A minibinder against a gammaproteobacterial thioredoxin family protein

The starting design is a helical minibinder of 78 residues that rests mainly through its first and fourth helices on the target, a thioredoxin family protein from Gammaproteobacteria. All structures and binding outcomes here are predictions from modelled complexes, not measurements.

Target sequence: PGDGGRRRQGDVDDAFAEAADSGKPVLLYWGAVWCPPCNQLKAGLFKDPAFIALTSKFVPVYLDGDEEGAQAWGERFGVRGYPTLIVLDPQRNEITRVAGGNDAAELTRALTVAAGRRSAVA

Starting design: PNFFKGDDFDMREEAEFMEEFEDRVKEFAKKNGKVSLEDAMKMMREFYEENGETITDSQLTAPLMLFYFEEVIEEANQ

Modelled complex:
Amino acid sequence: PGDGGRRRQGDVDDAFAEAADSGKPVLLYWGAVWCPPCNQLKAGLFKDPAFIALTSKFVPVYLDGDEEGAQAWGERFGVRGYPTLIVLDPQRNEITRVAGGNDAAELTRALTVAAGRRSAVA
Amino acid sequence: PNFFKGDDFDMREEAEFMEEFEDRVKEFAKKNGKVSLEDAMKMMREFYEENGETITDSQLTAPLMLFYFEEVIEEANQ
């Protein structure tokens, strides 16, 4: 029996099911409490109302780097460090990714572009 | 829920916060026939205040926020 309070790690499949219903792309975000640039994003950009509004255009999933489920998904997507964000359409085709660093402008621009493209390939 | 605390960041909870706002805008448009940008901005300010937070005029009129309002309004008025 696993961790009763850790069910969000299994949410990737649930997120794609939700994406199929809504047409919204999925946003996978890998981070960790021991990751300084992740903490900088959490303290800044992720609290900005405009950025929060932008994320509502996606089905977001937080993948905690200390958890085995998130690590396994990271291996499948080729995640090599934190933070990493990957946007995928509801059919699991990768639209974009932003790996490493805490460049708020880069993240905002990447998500803005991805929100304008619901599916990169039909 | 007050996800603005710094203890437990959950991007999904932040998205749900905005989805609740979007539902309110849809209800307003049903009741009043439509929703304007001025309506949506006022509703966002009130929504933040209900949750114990303040949102400034500068934040409400940021280009990215205005694009968000346009999209929400378009959907609510369809």

On binder helix 1, M11 sits in a hydrophobic patch formed by target L27, Y29, F46 and P60, while E14 and M18 lie against target I52. Binder Y48, I55 and Q59 gather around target P49, and helix 4 covers target A50, A53 and L54. Salt bridges join binder R12, E19 and E71 to target E18, K24 and K57, respectively.

The first variant combines M11F, in that hydrophobic patch, with S36T, in a loop away from the interface. Predicted binding is greatly reduced. The ring meets target F46, F51 and T55 but loses L27, Y29 and P60, and the binder's E71 salt bridge opens. The ring may be poorly seated, though its effect cannot be separated from that of S36T.

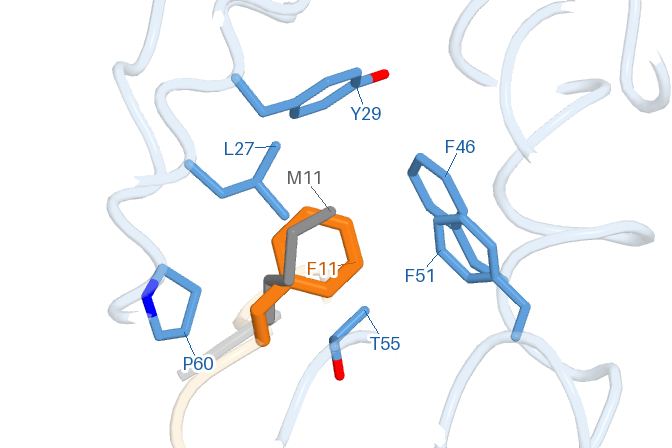
M11F among target Y29, F46, F51, T55 and P60, with the old side chain gray, the new one orange and target residues blue. Dashes in these pictures mark polar contacts in a single prediction; the discussion ignores those that don't recur across predictions.

Next, M11F is paired with E14M, replacing the glutamate that lies against target I52. Predicted binding is improved, and both substitutions are carried forward. This time F11 keeps target Y29, F46 and P60 and adds F51, while M14 spreads over target F46, I52 and T55. Methionine probably suits this nonpolar surface better than a carboxylate does, and may help the neighbouring ring settle.

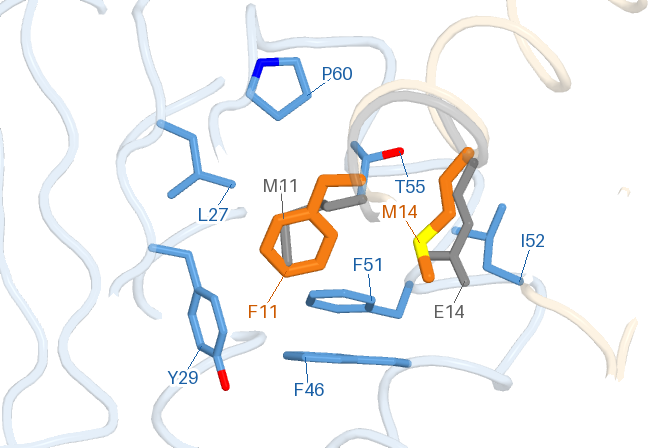
M11F and E14M with target Y29, F46, F51, I52, T55 and P60.

On this new background, D7A changes a loop residue that grazes target K42, and M18Q changes the methionine resting on target I52 and A53. The modelled interaction gets much weaker. Q18 hydrogen-bonds to the backbone of target I52 but leaves A53, and the binder shifts. The hydrogen bond seems a poor exchange for nonpolar packing.

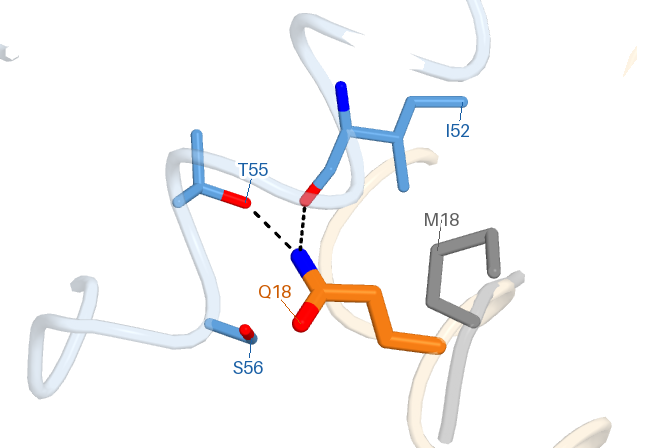
M18Q near target I52, T55 and S56, with the old binder overlaid on the new pose.

F3Y alters a loop residue lying on target I52, while F11P replaces the ring in the hydrophobic patch. The pair is predicted to be strongly deleterious. Y3 has no lasting contact, and P11 retains only target Y29. Proline likely leaves the patch underfilled and may disturb the start of helix 1.

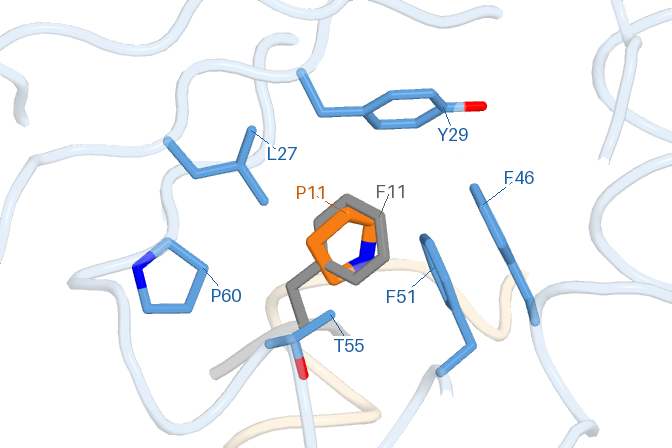
F11P beside target Y29, F46, F51 and P60.

Binder E22 hydrogen-bonds to target S56, and Y48, on helix 2, leans on target P49. Substituting them with E22S and Y48V is expected to hurt considerably. Neither new side chain holds on to the target, presumably because both are too short.

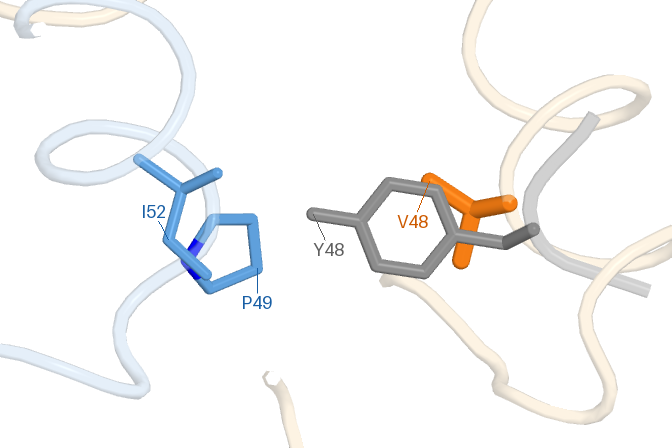
Y48V with target P49 and I52.

Another variant adds a hydroxyl through F4Y, in the loop skimming target K47 and I52, and removes one through Y68F, over target A53. Predicted binding is essentially unchanged, and neither is kept. Y4 finds no stable partner, while F68 still covers target A53, suggesting that the ring alone suffices there.

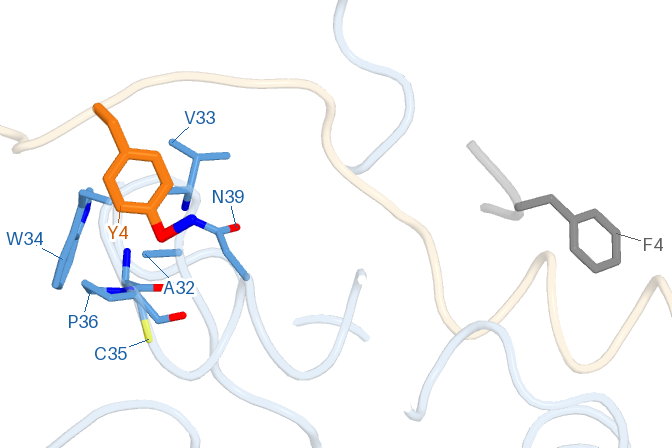
F4Y with target residues A32 to P36 and N39, the old binder overlaid on the new pose.

F11Y puts a hydroxyl on the ring in the hydrophobic patch, and Y68W enlarges the ring over target A53. Predicted binding falls sharply. The binder moves, and although W68 stays on target A53, Y11 abandons the patch for target I52. The cost of burying a hydroxyl could explain this, but the bulkier tryptophan may contribute.

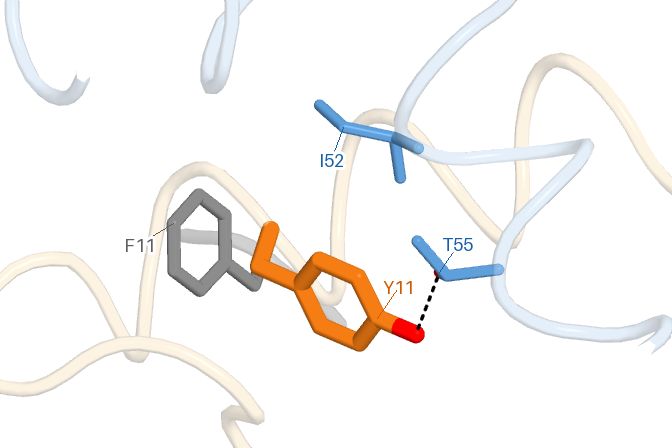
F11Y near target I52 and T55, with the old binder overlaid on the new pose.

F4D places a charge in the loop near target K47 and I52, and E22F replaces the hydrogen-bond partner of target S56. The variant is inferior by the score. D4 only brushes target K47, F22 makes no steady contact, and a backbone hydrogen bond from binder G6 to target K47 disappears. Losing these polar links may account for the decline.

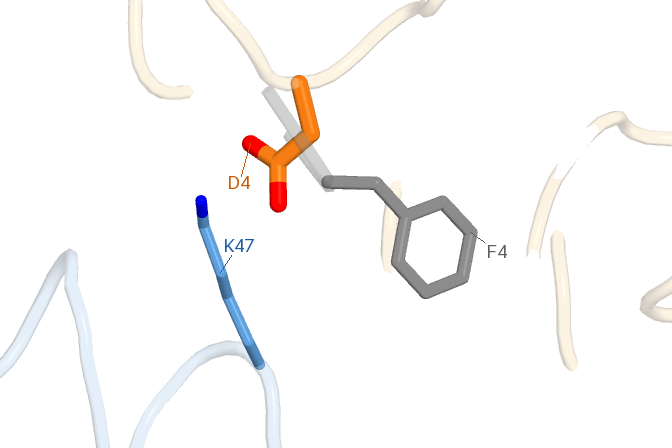
F4D beside target K47, with the old binder overlaid on the new pose.

F11I trades the ring in the patch for a branched side chain, and E71L replaces the glutamate paired with target K57. Together they are expected to hurt badly. I11 reaches target L27, Y29, T55 and P60 but misses F46 and F51, and the salt bridge is gone. Either loss could matter, so hydrophobicity alone may not be enough at binder position 11.

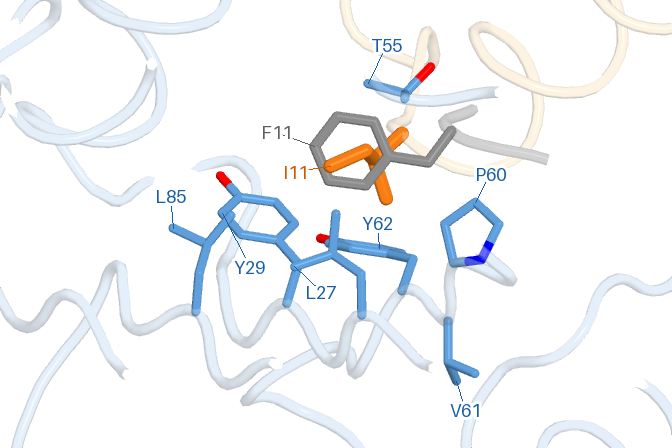
F11I among target L27, Y29, T55 and P60.

E22L again replaces the partner of target S56, now alongside L64E, where helix 4 touches target A50 and T112. The modelled interaction gets weaker. L22 loses contact, and E64 lies against target A50 and T108. Leucine cannot supply the hydrogen bond, and a carboxylate is probably costly beside that alanine.

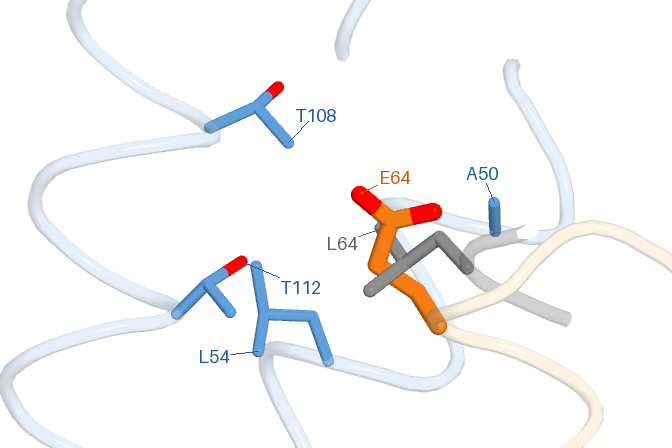
L64E with target A50, L54, T108 and T112.

E22K reverses the charge next to target S56, and Y68F returns over target A53. The combination is predicted to be beneficial and becomes the best design so far. K22 preserves the hydrogen bond despite the like charge of nearby target K24, and F68 stays on target A53. Binder M14 takes over from F11 in touching target F51. These modest rearrangements do not clearly explain the gain.

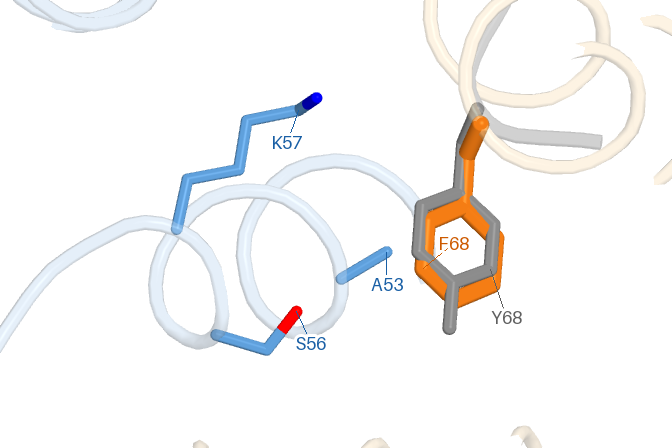
Y68F beside target A53, S56 and K57.

On helix 4, L64 now rests on target A50 and L54, and M65 on target P49 and A50. With L64M and M65R, predicted binding is greatly reduced. The binder cannot be placed reliably, so there are no new contacts to interpret. A charged arginine on this nonpolar surface is the likelier cause, although it is not tested alone.

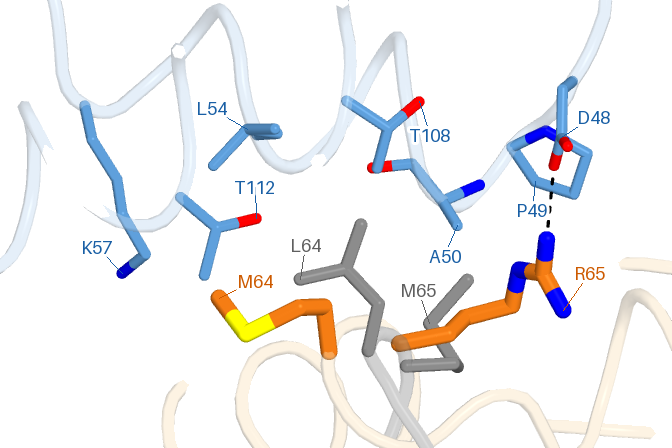
L64M and M65R with target D48, P49, A50 and L54.

D7Q changes the loop residue at the edge of target K42, and A15N enlarges the helix 1 alanine on target P60. This variant is predicted to be deleterious. Q7 has no steady contact, whereas N15 keeps target P60 and gains a hydrogen bond to the backbone of target F58. Binder M14 loses target F51, so the asparagine may be unsettling nearby packing.

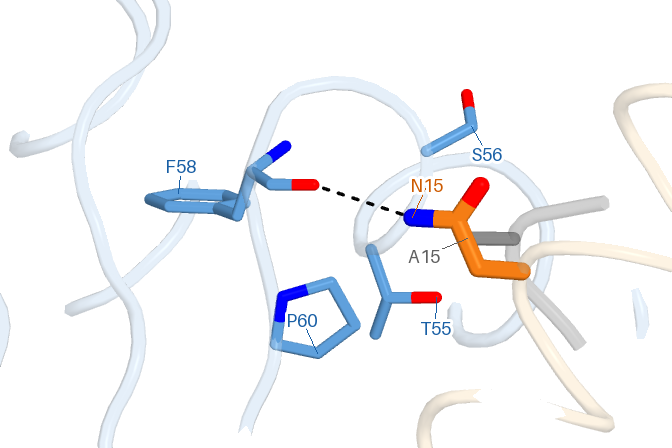
A15N near target T55, S56, F58 and P60.

M18Q, over target I52 and A53, is now combined with Y48W, over target P49. The result is far inferior by the score. W48 touches target P49 and I52, while Q18 touches target I52 and S56 and hydrogen-bonds to T55. The pose shifts, and binder F9 leaves target Y29 and K42. Both variants containing M18Q move the binder, suggesting that the methionine helps hold it in register.

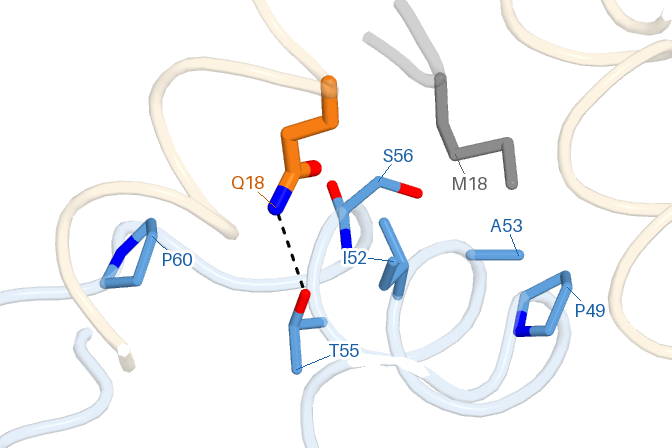
M18Q among target I52, A53, T55 and S56.

D7E lengthens the acidic side chain near target K42, and Q59W replaces the helix 3 glutamine on target P49. Predicted binding is reduced. Both new residues keep the same partners, while binder F9 loses target Y29. The contacts at the substituted positions offer no clear reason.

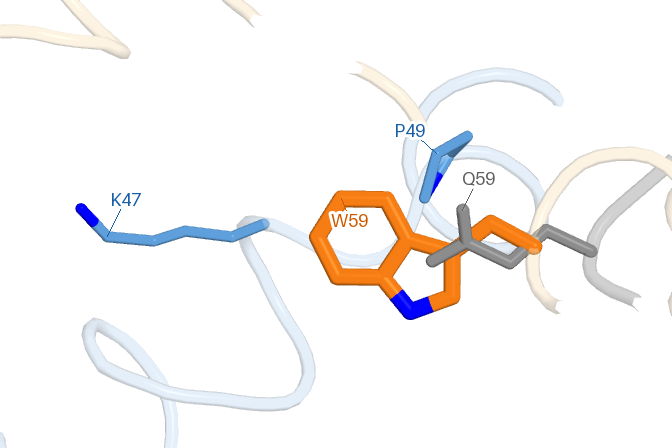
Q59W with target K47 and P49.

K22E restores glutamate beside target S56, and F67I changes a helix 4 ring that grazes target K57. The pair is predicted to be neutral and is not adopted. E22 maintains the hydrogen bond, and I67 meets target R117. Keeping that bond seems more important than the sign of the charge.

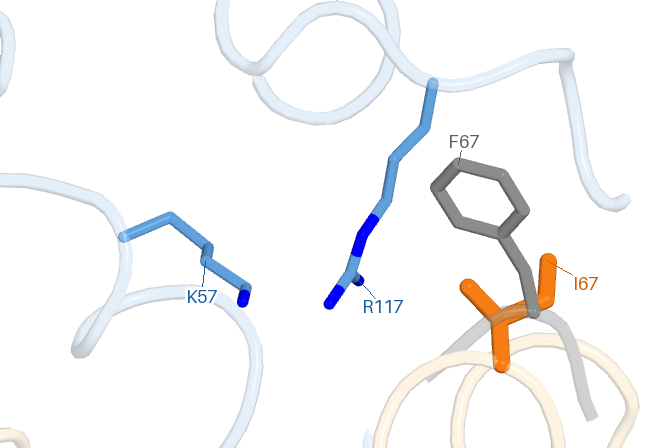
F67I with target K57 and R117.

K22E, at target S56, is also tried with L66I, at a helix 4 position with no stable target contact. The modelled interaction stays about the same, so the best design so far stands. E22 again bonds to target S56, and I66 remains off the interface. These reversals hint that Y68F contributed to the earlier gain, but it was neutral alongside F4Y and is never isolated.

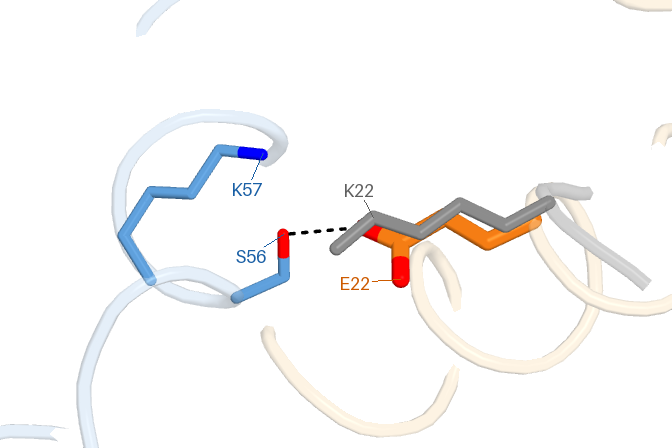
K22E beside target S56 and K57.

The best design overall carries M11F, E14M, E22K and Y68F. Its predicted binding is greatly improved over the start, and its interface is modelled with confidence.

Final design: PNFFKGDDFDFREMAEFMEEFKDRVKEFAKKNGKVSLEDAMKMMREFYEENGETITDSQLTAPLMLFFFEEVIEEANQ

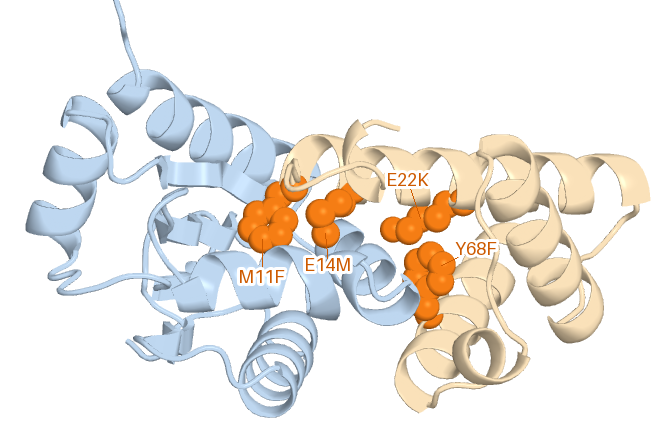
The final complex, with the target pale blue, the binder pale orange and the side chains that differ from the start as orange spheres.

The predictions favor a continuous nonpolar face on binder helix 1. That means phenylalanine at 11, against target Y29, F46 and P60, together with methionine at 14, against target F46, F51 and I52, plus a small residue at 15 and methionine at 18. Binder F9 extends this face from the preceding loop. The target helix from P49 to L54 is best covered by binder Y48, I55 and Q59, nonpolar side chains at 64 and 65, and phenylalanine or tyrosine at 68. At the rim, the favored designs keep the three salt bridges and a long polar residue at binder position 22, lysine or glutamate, that reaches target S56.

Since substitutions came in pairs, individual blame is an inference. Still, the predictions argue against proline, tyrosine or isoleucine at binder position 11, amides at 15 and 18, short or nonpolar residues at 22, valine or tryptophan at 48, tryptophan at 59, and charge at 64 or 65. Preserving the nonpolar packing is expected to serve better than adding hydrogen bonds within it.